Edits to a minibinder against a Paenibacillus CSD domain-containing protein

The target is a CSD domain-containing protein from Paenibacillus.

Target sequence, possibly one domain of the protein: MEATGKVEYYDVDRGFGFVGCAGIDGTVFVHASNVRTEGTTLQVGDTVALDIVPGDRRPVGKRVTLIYGG

Starting binder: DEEEEDEEEARLLLLILLPLLERAIENGDDEAIDRVTEIALKIHRALRGSRYREFYKEVFNEIMKQIAQYELRRQ

Here is the predicted structure of the unmutated complex.
Amino acid sequence: MEATGKVEYYDVDRGFGFVGCAGIDGTVFVHASNVRTEGTTLQVGDTVALDIVPGDRRPVGKRVTLIYGG
Amino acid sequence: DEEEEDEEEARLLLLILLPLLERAIENGDDEAIDRVTEIALKIHRALRGSRYREFYKEVFNEIMKQIAQYELRRQ
């Protein structure tokens, strides 16, 4: 499912974060291996495009790309 | 002032959330884990840019680390 969301938390050192998306209760989990940025990392407040995929308990974000920084 | 009291309350809430999260993870209580995640992130947004950020940051990062480890374990 393609969506847009806002980065709520991102840990550059450990390579994970959480993204809030409209219509989703809670947040979407994102691992750095699924972030497609050219030489940059995500920051809190960034607006991203992502594919939301079902996980075992929490949706997972894949093909995460930066739309613009917040 | 009022800002200092709000900051201290937020820090105390994060300290309470950590053992609640640990218990929720131990019990596999996914709804509780989701609630802790939401509350922690809301507190973080409210306090982002605050001068006491360093003090609460260790507790907040530990909470987020444990949530992320749980997510990775479930994959």
């Amino acid at each position: 499912m393609e969506a847009t969301g806002k980065v709520e938390y991102y840990d550059v050192d450990r390579g994970f974060g959480f993204v809030g998306c409209a219509g989703i209760d809670g947040t979407v989990f994102v691992h750095a291996s699924n972030v497609r940025t050219e030489g940059t990392t995500l920051q809190v407040g960034d607006t991203v495009a992502l594919d939301i995929v079902p996980g075992d308990r929490r949706p997972v974000g894949k093909r995460v790309t930066l739309i613009y920084g917040g | 002032d009022e800002e200092e009291e709000d900051e201290e309350e937020a820090r105390l809430l994060l300290l309470i959330l950590l053992p609640l999260l640990e218990r929720a993870i131990e019990n596999g209580d996914d709804e509780a884990i989701d609630r802790v995640t939401e509350i922690a992130l809301k507190i973080h947004r409210a306090l982002r840019g605050s001068r006491y950020r360093e003090f609460y940051k260790e507790v907040f990062n530990e909470i987020m680390k444990q949530i992320a480890q749980y997510e990775l374990r479930r994959q």

Nothing here is measured in a laboratory; structures and outcomes alike are computed.

Trial 1. The edits p.Ile67Trp/p.Ala68Val/p.Tyr70Asp alter binder helix 3, where the original residues contact target Phe18, Phe16/Phe29 and Arg57, respectively. The variant ranks far lower than the starting design, which remains the reference. No reliable pose emerges; larger side chains may crowd the target's phenylalanines.

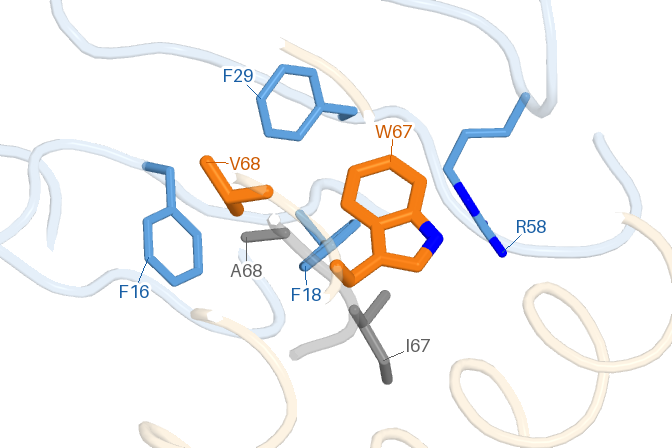
Binder p.Ile67Trp/p.Ala68Val, with old side chains gray, new ones orange, and target Phe16, Phe18, Phe29 and Arg58 blue. Each close-up shows one of several predicted models, with close polar atoms joined by dashes; a bond that most other predictions lack is treated as absent in the text.

Trial 2. In p.Arg45Tyr/p.Arg74Trp, the binder exchanges a helix 2 arginine salt-bridged to target Glu8 and a loop arginine against target Asp56 and Arg57. The pair is predicted to be tolerated, ranking about level, and is not retained. Trp74 keeps both contacts, Tyr45 has no steady partner, and binder Arg48 leaves target Val44. The salt bridge may be dispensable, or its loss offset by reduced repulsion from Arg57.

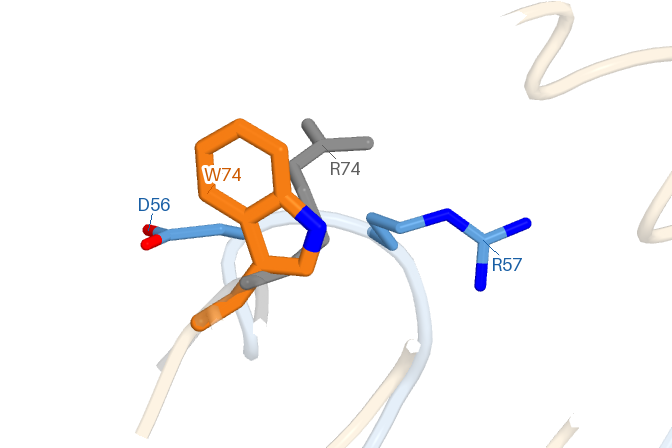
Binder p.Arg74Trp beside target Asp56 and Arg57.

Trial 3. The helix 3 edits p.Tyr70Leu/p.Glu71Pro replace a tyrosine against target Arg57 and a glutamate that touches target Phe29 and salt-bridges Arg57 and Arg58. Computed binding goes down sharply. The binder's placement is uncertain, plausibly because proline distorts the helix.

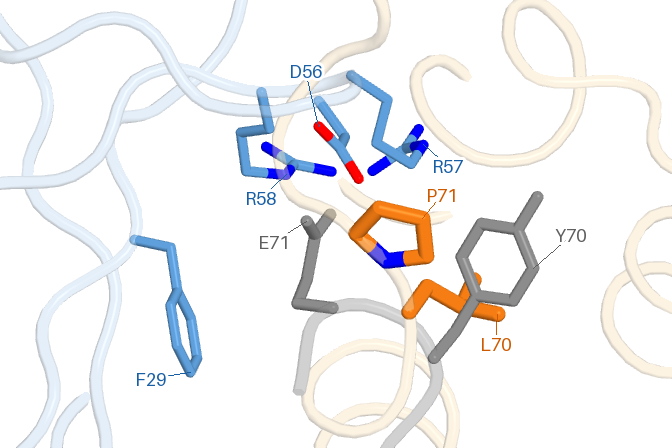
Binder p.Tyr70Leu/p.Glu71Pro, overlaid on the reference pose, with target Phe29, Arg57 and Arg58.

Trial 4. The edits p.Leu41Met/p.Phe60Leu/p.Arg74Gln span helix 2, helix 3 and the terminal loop, at contacts with target Thr27, Tyr9 and Asp56/Arg57, respectively. The variant is expected to be a much weaker binder. Its contacts are unresolved, but lost aromatic packing against Tyr9 could contribute.

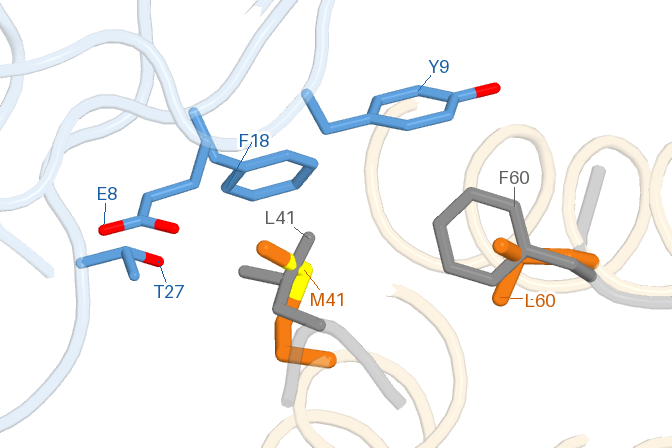
Binder p.Leu41Met/p.Phe60Leu near target Tyr9, Phe18 and Thr27.

Trial 5. With p.Asp34Glu/p.Tyr70Met/p.Glu71Arg, two binder acids paired with target Arg57 and Arg58 change, as does the tyrosine against Arg57. The set is predicted to be severely damaging. No dependable pose results; binder Arg71 probably repels the target arginines.

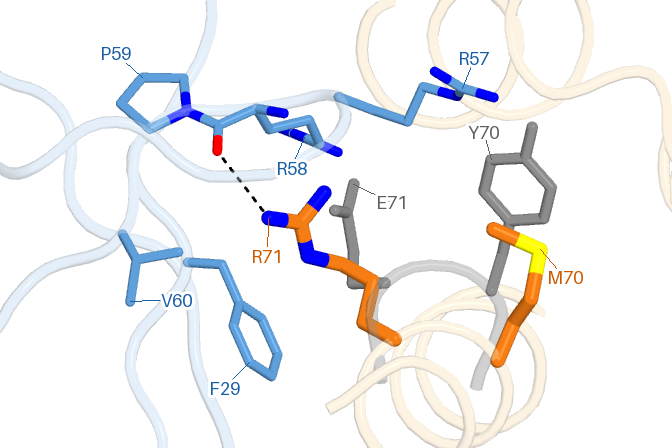
Binder p.Tyr70Met/p.Glu71Arg with target Phe29, Arg57 and Arg58.

Trial 6. The edits p.Lys65Met/p.Tyr70Asp/p.Glu71Asp replace a helix 3 lysine beside the like-charged target Arg14, plus two neighbours of target Arg57. The variant ranks lower. Its pose is unclear, but short aspartates may sacrifice packing despite complementing the arginine's charge.

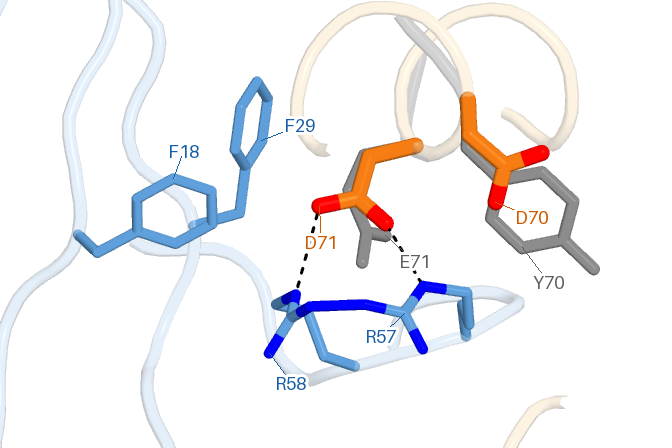
Binder p.Tyr70Asp/p.Glu71Asp with target Phe29, Arg57 and Arg58.

Trial 7. The edits p.Leu12Arg/p.Asp30Ser/p.Asp34Asn change a helix 1 leucine without steady target contact and two helix 2 aspartates, salt-bridged to target Arg57 and Arg57/Arg58, respectively. The variant is predicted to bind better and becomes the reference. Ser30 rests against Arg57, Asn34 hydrogen-bonds to Arg58, and Arg12 finds no steady partner. Binder Thr37 gains packing against target Phe18 and Arg58, and binder Tyr70 a backbone hydrogen bond to Arg57, while binder Ile33, Leu41 and Arg48 lose contacts. Neutral polar groups may let the target arginines settle more favorably.

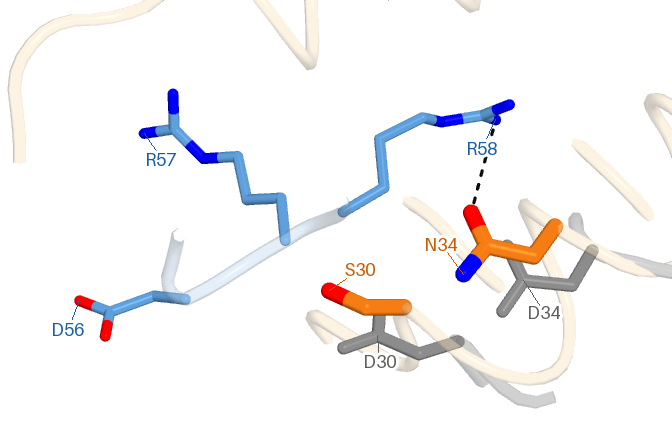
Binder p.Asp30Ser/p.Asp34Asn beside target Asp56, Arg57 and Arg58.

Trial 8. In helix 3, p.Lys65Glu/p.Tyr70Gln/p.Leu72Tyr alters contacts with target Arg14, Arg57 and Phe29/His31, respectively. Computed binding goes down steeply. The binder cannot be placed reliably; disturbed packing at 70 and 72 may outweigh any attraction to Arg14.

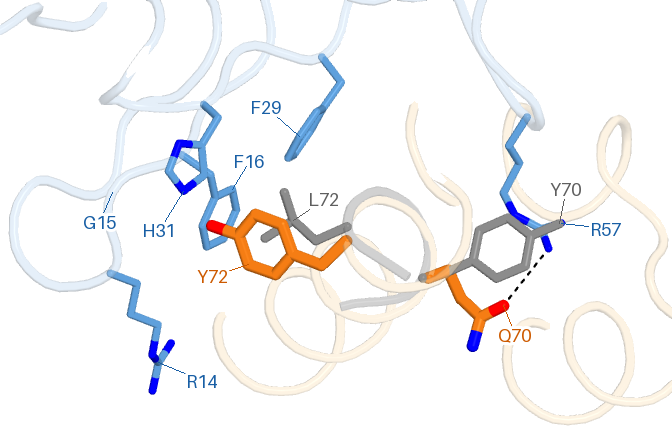
Binder p.Tyr70Gln/p.Leu72Tyr near target Phe29, His31 and Arg57.

Trial 9. The pair p.Gly28Asn/p.Glu71Leu replaces a loop glycine lacking steady target contact and the glutamate that touches target Phe29, hydrogen-bonds to Arg57 and salt-bridges Arg58. It is predicted to be advantageous and enters the reference. Asn28 makes no lasting contact, whereas Leu71 meets target Phe18, Phe29, Arg57 and Arg58. Binder Glu38 gains hydrogen bonds to target Thr27 and escapes the like-charged target Asp25, while binder Thr37 releases Arg58. Leucine probably suits the aromatic surface better than a carboxylate.

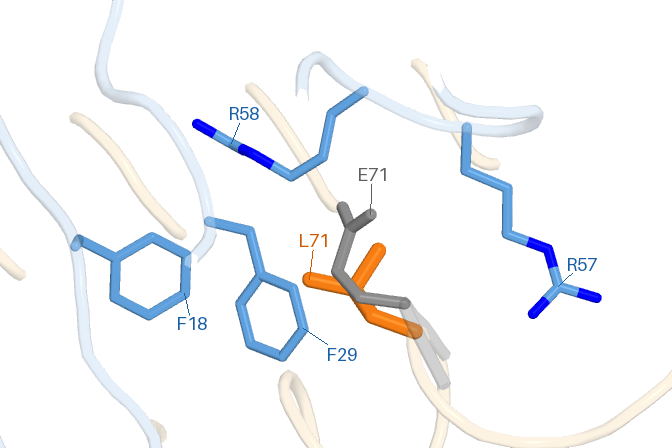
Binder p.Glu71Leu among target Phe18, Phe29, Arg57 and Arg58.

Trial 10. The edits p.Ser30Gly/p.Glu38Ser/p.Arg73Lys affect two partners of target Arg57 and the helix 2 glutamate engaging target Gly26, Thr27 and Arg58. The variant ranks far lower. Gly30 and Lys73 only graze Arg57, Ser38 scarcely reaches Gly26, and binder Leu71 loses Arg57. Serine is probably too short to reproduce the glutamate's hydrogen bonds, and it cannot form the salt bridge.

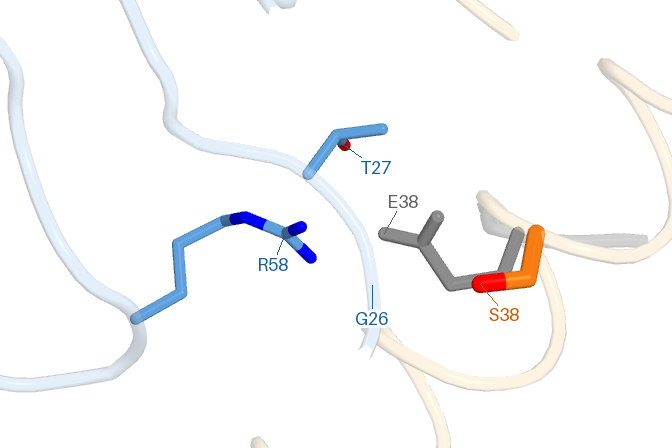
Binder p.Glu38Ser with target Gly26, Thr27 and Arg58.

Trial 11. With p.Arg45Lys/p.Phe60Ala/p.Tyr70Leu, the binder's respective partners for target Glu8, Tyr9 and Arg57 change. A much weaker binder is expected. No trustworthy pose is found, perhaps because two packing rings are removed.

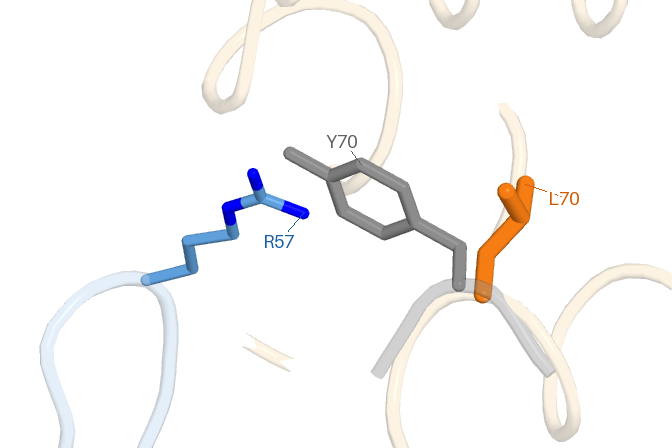
Binder p.Tyr70Leu beside target Arg57.

Trial 12. Along helix 2, p.Thr37Tyr/p.Glu38Thr/p.Arg48Leu replaces a threonine against target Phe18, the glutamate bonded to target Thr27 and Arg58, and an arginine grazing target Val44. The variant is predicted to bind far worse. Its contacts are uncertain; crowding at 37 and lost polar bonds at 38 are plausible causes.

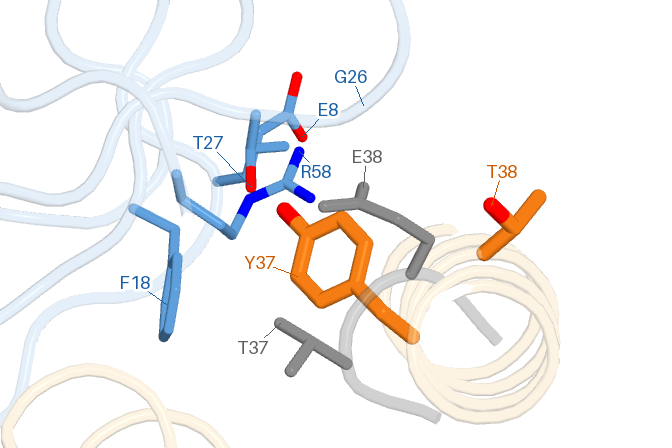
Binder p.Thr37Tyr/p.Glu38Thr near target Phe18, Thr27 and Arg58.

Trial 13. The helix 3 edits p.Met64Glu/p.Ala68Gly/p.Leu72Phe alter residues lying against target Tyr9/Phe16/Phe18, Phe16 and Phe29/His31, respectively. They are predicted to be strongly damaging. The pose is unresolved; glutamate may bury a charge among rings, and glycine may loosen the helix.

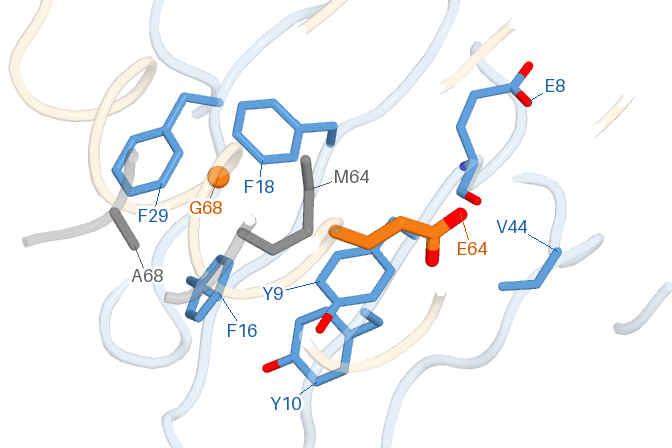
Binder p.Met64Glu/p.Ala68Gly, overlaid on the reference pose, with target Tyr9, Phe16 and Phe18.

Trial 14. In p.Asn61His/p.Tyr70Phe/p.Leu72Ala, the outgoing helix 3 residues hydrogen-bond to target Tyr9, engage target Arg57 and cover target Phe29/His31, respectively. Computed binding goes down substantially. His61 bonds to and lies against Tyr9, Phe70 keeps its packing but loses the backbone hydrogen bond, and Ala72 has no steady contact. The losses at 70 and 72 are the likelier causes.

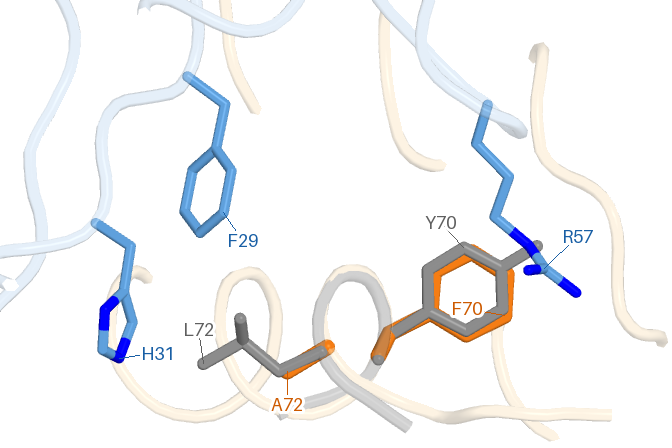
Binder p.Tyr70Phe/p.Leu72Ala with target Phe29, His31 and Arg57.

Trial 15. The edits p.Ser30Glu/p.Leu41Tyr/p.Leu72Phe replace the serine at target Arg57 and leucines against target Tyr9/Phe18/Thr27 and Phe29/His31. The variant ranks much lower. No clear pose forms, possibly because rigid rings fit poorly into the leucine sites.

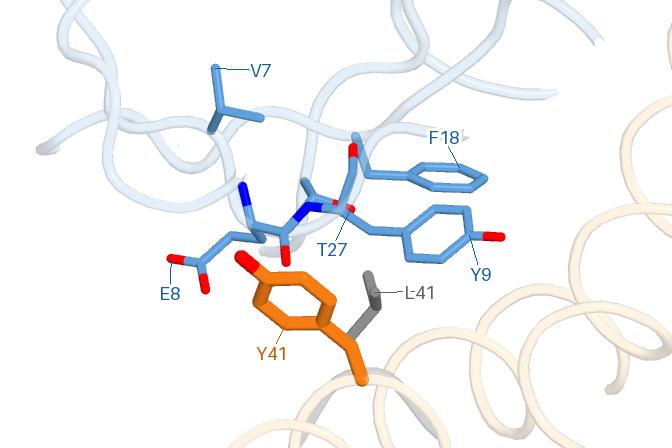
Binder p.Leu41Tyr, overlaid on the reference pose, with target Tyr9, Phe18 and Thr27.

Trial 16. The set p.Asn34Glu/p.Leu41Tyr/p.Tyr70Ala changes an asparagine hydrogen-bonded to target Arg57 and Arg58, the same helix 2 leucine, and the tyrosine against Arg57. It is predicted to bind far worse. Placement is unreliable; glutamate's side chain cannot donate hydrogen bonds as asparagine's does, and altered packing at 41 and 70 may add to the cost.

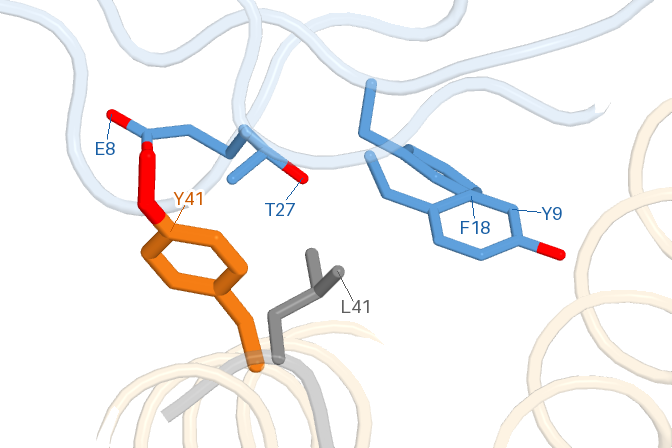
Binder p.Leu41Tyr near target Glu8, Tyr9, Phe18 and Thr27.

Trial 17. The edits p.Pro19Arg/p.His44Phe/p.Asn61Lys replace a helix 1 proline without steady target contact, a helix 2 histidine grazing target Glu8 and Tyr9, and the asparagine bonded to Tyr9. Computed binding goes up, and the variant becomes the reference. Phe44 lies against target Tyr9 and Val44, Lys61 only brushes Tyr9, and Arg19 has no steady partner. New nonpolar packing may outweigh the lost hydrogen bond, although removing proline could also stabilize helix 1.

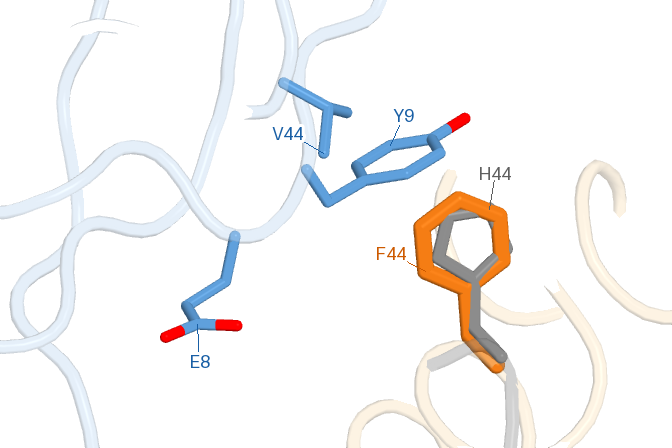
Binder p.His44Phe beside target Glu8, Tyr9 and Val44.

The best design overall combines the edits of trials 7, 9 and 17. It ranks far higher than the start, with a confidently predicted interface.

Final binder: DEEEEDEEEARRLLLILLRLLERAIENNDSEAINRVTEIALKIFRALRGSRYREFYKEVFKEIMKQIAQYLLRRQ

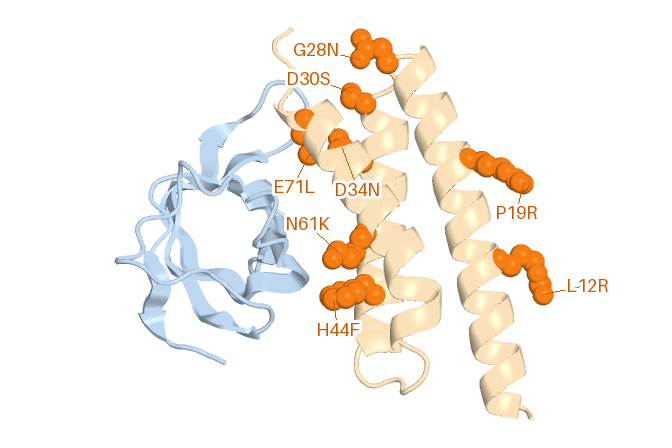
The whole final complex, with the target pale blue, the binder pale orange and side chains differing from the start as orange spheres.

The predictions favor nonpolar side chains from binder helices 2 and 3 covering target Tyr9, Phe16, Phe18, Phe29 and His31. These are leucines at 41, 71 and 72, phenylalanines at 44 and 60, methionine at 64 and a small alanine at 68, with Thr37 alongside. Near target Arg57 and Arg58, they favor neutral binder Ser30, Asn34 and Tyr70, while binder Glu38 supplies an acid long enough to link target Thr27 and Arg58.

The predictions disfavor sets that put bulkier residues at binder 37, 41, 68 or 72, shrink 38, 60 or 72, replace Tyr70, charge position 64, or place proline or arginine at 71. Because every trial combines edits, each single-position preference is an inference.